# Engineering a nanobody against nucleoside-diphosphate kinase

The target is nucleoside-diphosphate kinase from Aphidius gifuensis.

Target sequence: MAENGKMTVSENNNKEKTLIMVKPDGVQRGLVGKIIQRYEEKGFKLVAIKMVWPTEELVKKHYAYHSEQPFFPALVKYICSGPVVAMVWEGFNAVKTGRIMLGTHTDFAPGTIRGDFCAHQIEKNITHGSHDLEAAKMEIKLWFSDKEIMNWTSWAEKWIYQ

Starting nanobody, numbered sequentially along its chain: EVQLVESGGGLVQPGGSLRLSCAASGGTFSSFFVGWFRQAPGKEREFVAAIIVGIGITAYADSVKGRFTISADNSKNTAYLQMNSLKPEDTAVYYCAKDLEERDIDWGQGTLVTVSS

Predicted starting complex, target first:
């Protein structure tokens, strides 16, 4: 609800969703829990999660923007090489904030997750976050059915806003 | 801002060898999926080689298979392209690239390789 009388529909911004995926190397290194912890600490709500061994068809659709690149078969082979953990996180500005938290384009910047974890630089290489809102919508539909997306209310919101 | 800096280019005779290096400036080389591309005068930039660091999956253009080898050394924060049996048609500006799985691939500045008698 808008406090200054401008907007009454700002809750759509609080319902923005993004895809965050732990790639096969991230799973092998046991980083799933650390990544979940970071998103929960930031205040995002987890609305879907699954561990899956992706099919080649799924991975080709996810990376379709590179489908004509000679390295595309290597990319597909890598993502299919082991289980991944796909997640949907919900919250205000989740797509942009989710990428900033990974530090995808801001290596070693103070205040980013990757900058604060210099010893964990590999988190940039072991995770995926949706590039923009359009990509997030497509990726979520690709990896999850509507039934797998949970529409739940956190009790913490009730206590915070009374 | 992290910038990729290529080095190791130069003039070499046909049949010779050259090793290109790619290092990060203003940060560490953290890319998982790195590659090399090249652009000859009057031609479009073309793929040369790529490696997925850690698991060792590689890809090469048909024109360089068996002659070029891509590698990475995380302890030195550097990716390499070993070029053997060089031919005049290998003459080009060679570009390092990182984050090949992303829509926004990061490109280096380029290093010139000239193969000529």
């Amino acid at each position: 609800m808008a406090e200054n009388g401008k907007m009454t529909v700002s809750e759509n911004n609080n319902k923005e969703k993004t895809l965050i995926m732990v790639k096969p190397d991230g799973v092998q290194r046991g980083l799933v829990g650390k990544i979940i912890q970071r998103y929960e600490e930031k205040g995002f709500k987890l609305v879907a999660i699954k561990m899956v061994w992706p099919t080649e068809e799924l991975v080709k659709k996810h990376y379709a923007y590179h489908s004509e690149q000679p390295f595309f078969p290597a990319l597909v082979k890598y993502i299919c090489s082991g289980p991944v953990v796909a997640m949907v996180w919900e919250g205000f500005n989740a797509v942009k904030t989710g990428r900033i938290m990974l530090g995808t384009h801001t290596d070693f910047a103070p205040g980013t997750i990757r900058g604060d974890f210099c010893a964990h630089q590999i988190e940039k290489n072991i995770t995926h976050g949706s590039h923009d809102l359009e990509a997030a919508k497509m990726e979520i539909k690709l990896w999850f059915s509507d039934k797998e997306i949970m529409n739940w209310t956190s009790w913490a919101e009730k206590w915070i806003y009374q | 801002e992290v910038q990729l800096v290529e080095s190791g280019g130069g003039l070499v005779q046909p049949g010779g060898s050259l090793r290109l290096s790619c290092a990060a400036s203003g940060g560490t080389f953290s890319s998982f999926f790195v590659g090399w591309f090249r652009q000859a005068p009057g031609k479009e930039r073309e793929f040369v080689a790529a490696i997925i660091v850690g698991i060792g999956i590689t890809a090469y253009a048909d024109s360089v298979k068996g002659r070029f080898t891509i590698s990475a050394d995380n302890s030195k924060n550097t990716a390499y392209l070993q070029m053997n049996s060089l031919k005049p048609e290998d003459t080009a500006v060679y570009y390092c690239a990182k984050d090949l799985e992303e829509r926004d691939i990061d490109w280096g500045q380029g290093t010139l390789v000239t193969v000529s008698s």

All structures here, and all verdicts on binding, are computed rather than measured.

## The CDR1 and CDR2 contacts

The first mutant is T28R, in the binder's CDR1, where the threonine rests against target Q121. Predicted binding stays about where it was, and the starting design remains the baseline. R28 lies against target F108 instead, while binder F29, S30 and I105 pick up contacts with target I122, F108 and H66, respectively. Added contacts evidently need not make a better design.

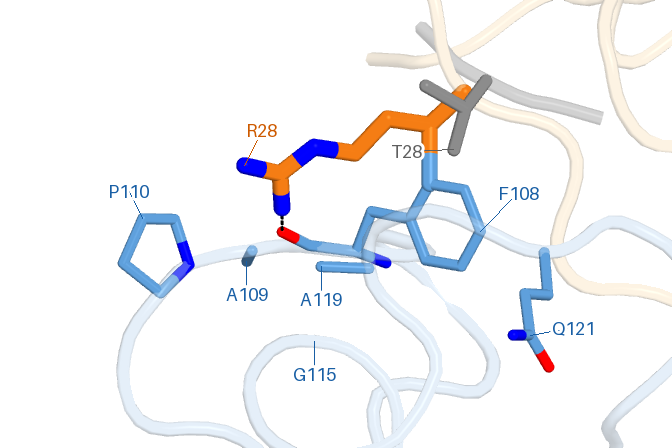
T28R near target F108 and Q121, with the old side chain in gray, the new one in orange and target residues in blue. Here and below, any dashes link polar atoms that lie close in one sampled model; the text goes by what most predictions agree on, which may be fewer bonds.

In I57D+I105T, the CDR2 isoleucine at 57 sits against target A74, K77 and Y78, while I105 in CDR3 only grazes target H66. The modelled interface is worse than the baseline's, so neither swap is kept. D57 forms a salt bridge with target K77 but leaves A74 and Y78. The ion pair probably fails to repay the lost nonpolar packing, although I105T may share the blame.

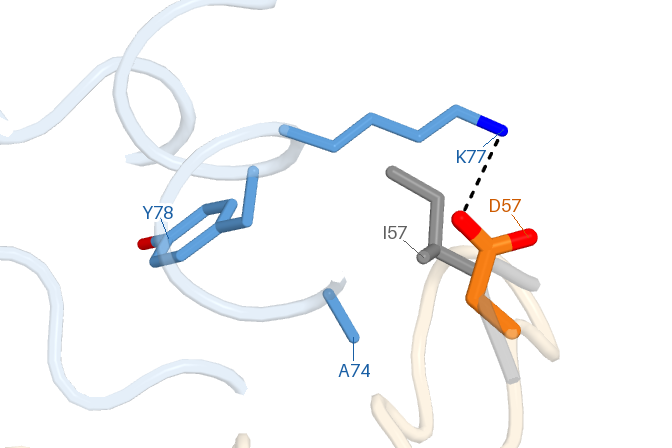
I57D beside target A74, K77 and Y78.

## Around target K124 and N125

K98R changes a CDR3 lysine that lies near another positive charge, target K124. The likely result is a large loss of affinity, and K98 stays. The mutant cannot be placed reliably on the target, so no contacts explain the loss. Arginine keeps the like charge, and its bulkier head may be harder to accommodate.

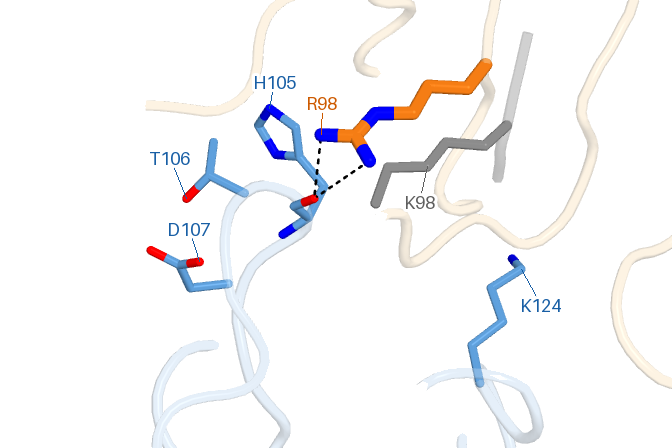
K98R with target H105, D107 and K124.

S31A+F32Y+F33Y alters adjacent CDR1 residues. S31 brushes target N125, F32 leans on target Y78 and N125, and F33 meets target F71 and L75. Following these swaps, the predicted complex is far less stable, and the baseline stands. No dependable binding arrangement emerges. A hydroxyl at 33 could be costly to bury against nonpolar side chains, but the three effects cannot be separated.

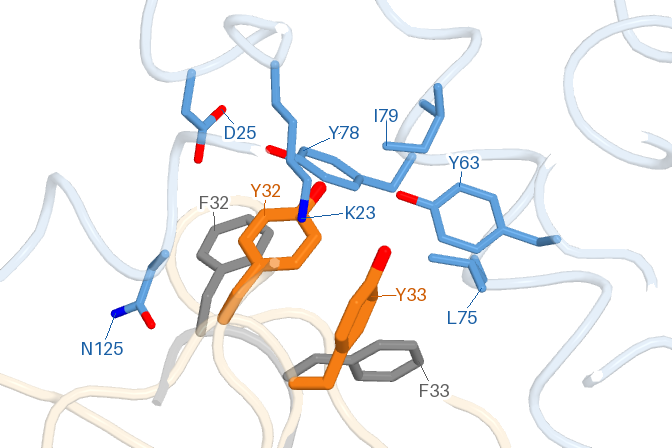
F32Y+F33Y laid onto the earlier design's pose, near target L75, Y78 and N125.

S31G+F32A changes two of the same residues, the serine beside target N125 and the ring against target Y78 and N125. In computed affinity this mutant comes out ahead, and it becomes the baseline. The binder shifts, with G31 lightly touching target D25, Y78 and N125, and A32 just reaching N125. Smaller side chains may let the nanobody settle more comfortably, though the credit belongs to the pair.

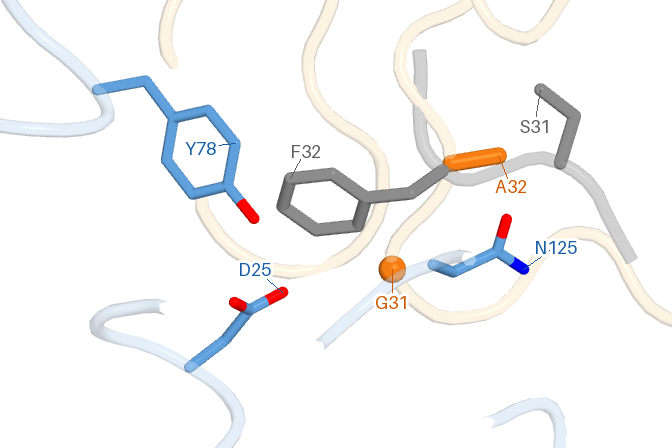
S31G+F32A beside target D25, Y78 and N125.

T28I+A32G replaces two CDR1 residues that now only skim target N125. Predicted affinity turns out essentially unchanged, and the swaps are not carried forward. I28 finds no lasting partner, G32 still skims target N125, and binder G31 gains a backbone hydrogen bond to that asparagine. Neither replaced side chain seems to contribute much.

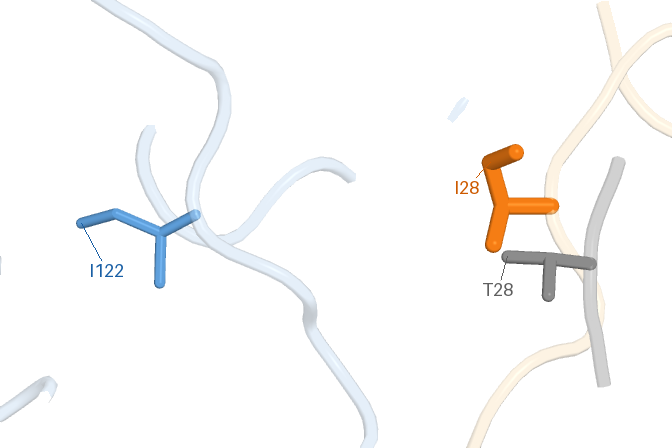
T28I near target I122.

## The target surface from F71 to Y78 and its charged neighbors

I57W returns to the CDR2 isoleucine that covers target A74, K77 and Y78. Modelled binding gets much worse, so I57 is retained. The tryptophan touches the same three residues, but binder F33 loses its contact with target F71 while binder I105 gains one. The large ring probably disturbs the neighboring packing, which suggests that size matters here as well as hydrophobicity.

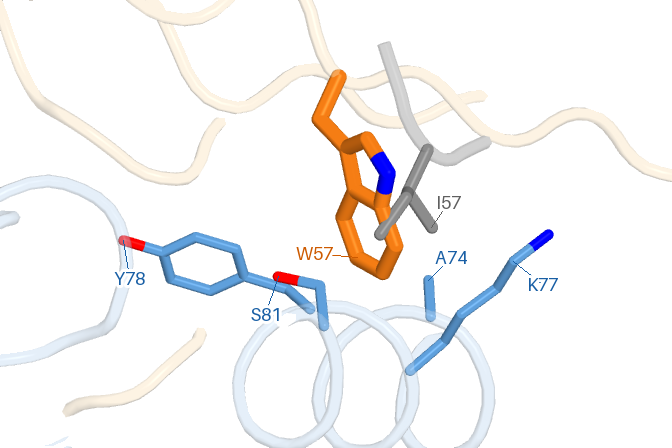
I57W against target A74, K77, Y78 and S81.

I57D+E102H changes that isoleucine together with CDR3 E102, which makes a salt bridge to target R99 and a backbone hydrogen bond to target H66. The predicted interface is far poorer than the baseline's, and both swaps are dropped. D57 again keeps only target K77. H102 trades the glutamate's partners for hydrogen bonds to target K23 and the backbone of target K124 and T127. Binder D104 takes up a bridge to target R99, and framework F37 loses target F71. Reduced packing and a rearranged CDR3 may both contribute.

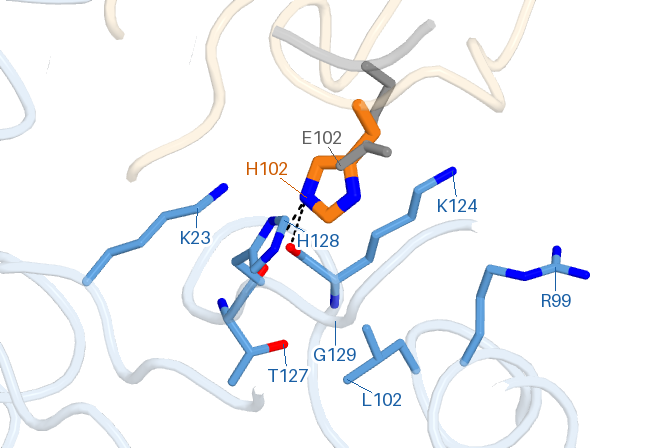
E102H among target K23, R99, K124 and T127.

F33Y+A50P+D99Y spans all three binding loops. In the baseline, F33 lies on target F71, A74 and L75, A50 grazes F71, and D99 forms a salt bridge with target K124. A large drop in affinity is expected, and the mutant is set aside. Its position on the target is too uncertain to interpret. A buried hydroxyl, a backbone strained by proline and a lost ion pair are all plausible causes.

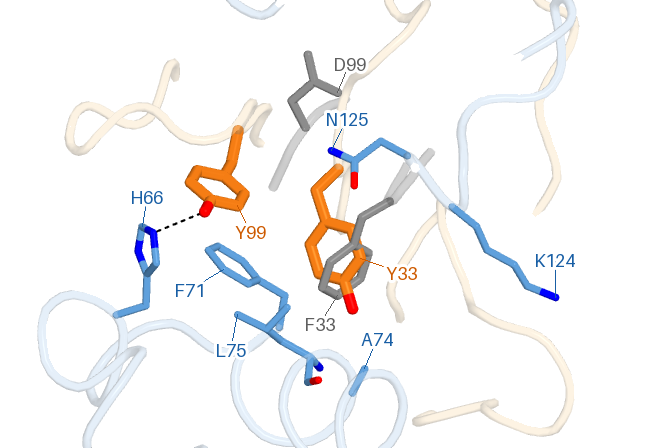
F33Y+D99Y with target F71, L75 and K124.

## CDR3 beside target H66 and R99

E102D shortens the binder glutamate that pairs with target R99 and makes a backbone hydrogen bond to target H66. Following this swap, the modelled complex is more stable, and D102 joins the baseline. Both interactions persist, so the contacts alone do not explain the gain. Perhaps the shorter acid holds the same salt bridge while giving up less flexibility.

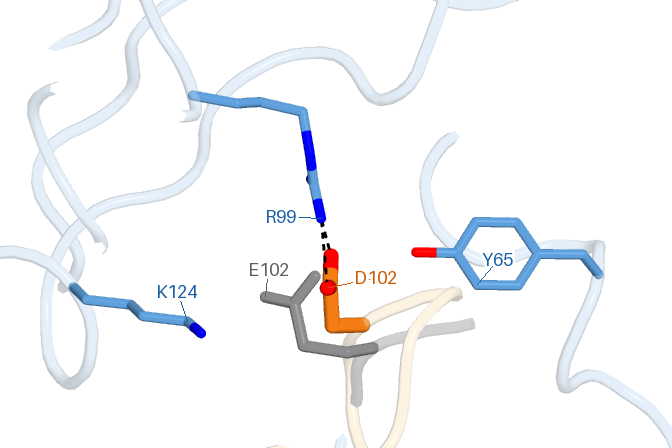
E102D near target Y65, R99 and K124.

L100A trims a CDR3 leucine that rests on target F71 and also forms a backbone hydrogen bond to target H66. Its predicted affinity falls far behind the baseline's, so the leucine stays. A100 has no steady contact, and the nanobody binds in a different arrangement. The leucine probably anchors the loop, since even the backbone bond goes when its side chain is cut back.

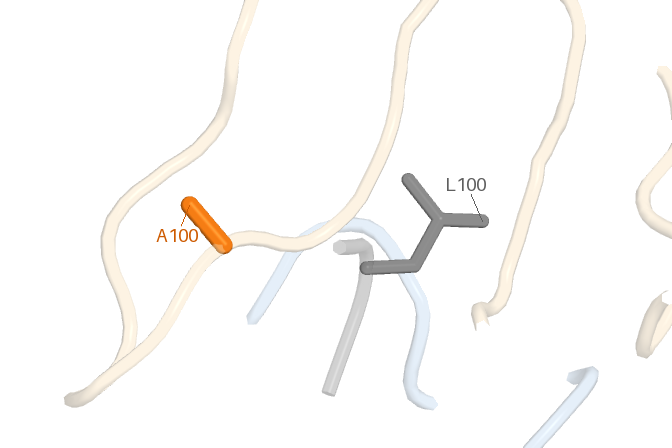
L100A, with the old binder laid onto the new pose.

## The loops around target L75, Y78 and N125

F29L+F33M+I55V changes three hydrophobic residues. F29 is in marginal contact with target N125, F33 sits on target F71 and L75, and I55 meets target D25 and Y78. Computed affinity turns out higher, and all three swaps enter the baseline. Each new residue keeps the same partners, while binder S30 gains a hydrogen bond to target R29 and binder A32 closes onto target N125. Slimmer nonpolar side chains may let CDR1 seat more closely, but no single swap can be credited.

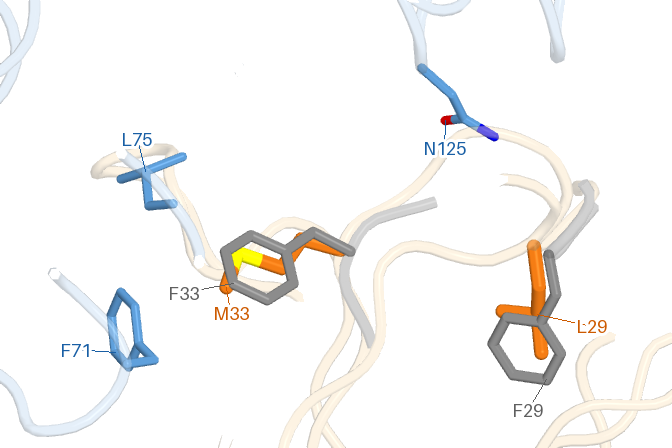
F29L+F33M with target F71, L75 and N125.

E101K reverses a CDR3 charge. The glutamate forms a salt bridge with target K23, lies against target Y63 and L75, and has a backbone hydrogen bond to target H66. Predicted binding gets worse, and E101 is kept. K101 makes hydrogen bonds to target Y78 and the backbone of target N125, but remains next to K23. Replacing attraction with repulsion likely outweighs those new bonds.

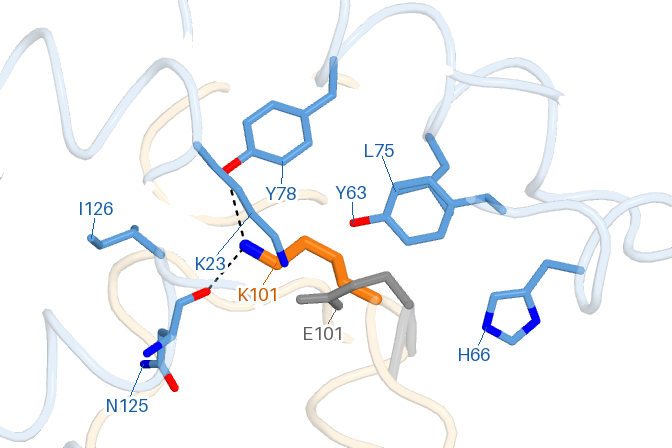
E101K among target K23, Y63, L75, Y78 and N125.

I52V removes one carbon from a CDR2 side chain that touches target Y78. The modelled interface is about equal to the baseline's, and I52 stays. Valine still reaches the tyrosine, and binder D102 shows its backbone hydrogen bond to target H66 again. The extra carbon appears dispensable.

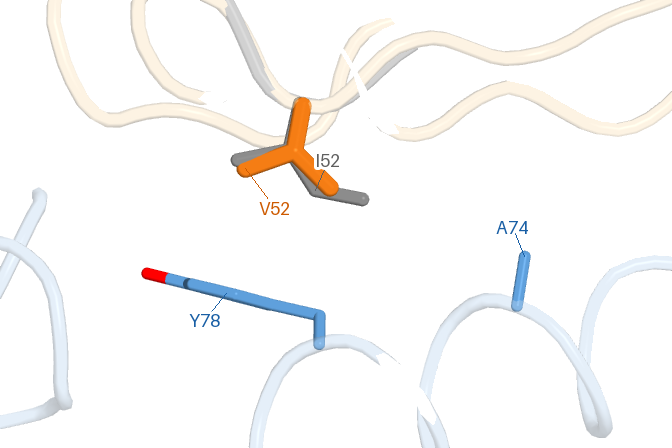
I52V beside target A74 and Y78.

S30E+G31F alters CDR1, where S30 hydrogen bonds to target R29 and has a backbone bond to target N125. G31 lightly touches target D25, R29, Y78, N125 and I126. The prediction is no real difference in affinity, so the baseline holds. E30 forms a salt bridge with target R29 and keeps the backbone bond, while F31 lies against target D25, R29, I122 and I126. Binder V55 loses target D25. That loss and the cost of stripping water from charged groups may cancel the gains.

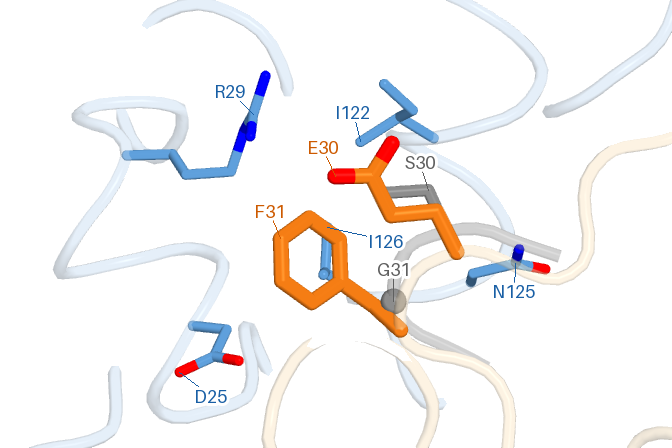
S30E+G31F with target D25, R29, I122, N125 and I126.

## The whole interface

The best design carries F29L+S31G+F32A+F33M+I55V+E102D. It is predicted to bind far better than the starting nanobody, and its interface is modelled with confidence.

Final sequence: EVQLVESGGGLVQPGGSLRLSCAASGGTLSGAMVGWFRQAPGKEREFVAAIIVGVGITAYADSVKGRFTISADNSKNTAYLQMNSLKPEDTAVYYCAKDLEDRDIDWGQGTLVTVSS

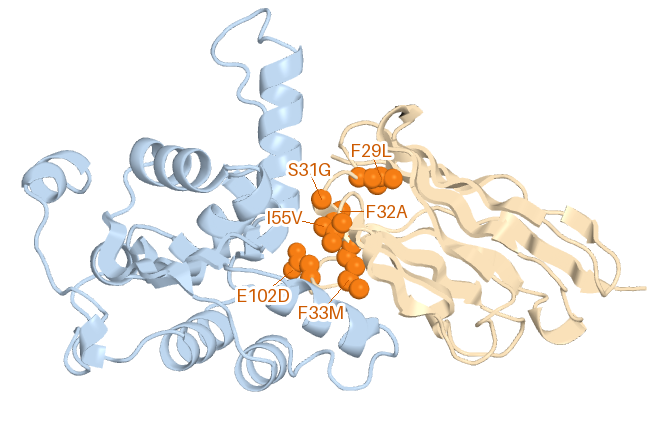
The final complex, with the target in pale blue, the binder in pale orange and side chains that differ from the start as orange spheres.

The predictions favor a binder that covers target F71, A74, L75 and Y78 with medium-sized nonpolar side chains. Binder L100 and I57 have the clearest support. They are joined by M33, V55 and either isoleucine or valine at 52, with F47 and A59 also resting on target F71. In CDR3, the predictions favor acids facing the target's positive charges: glutamate at 101 for target K23, and aspartate over glutamate at 102 for target R99, which binder D104 also engages.

In CDR1, the favored designs have a small residue at 32 and lie close to target N125, while positions 28, 30 and 31 tolerate larger side chains. The single changes to avoid are arginine at 98, tryptophan at 57, alanine at 100 and lysine at 101. Tyrosine at 33 and aspartate at 57 also look unfavorable, although each appears only alongside other swaps.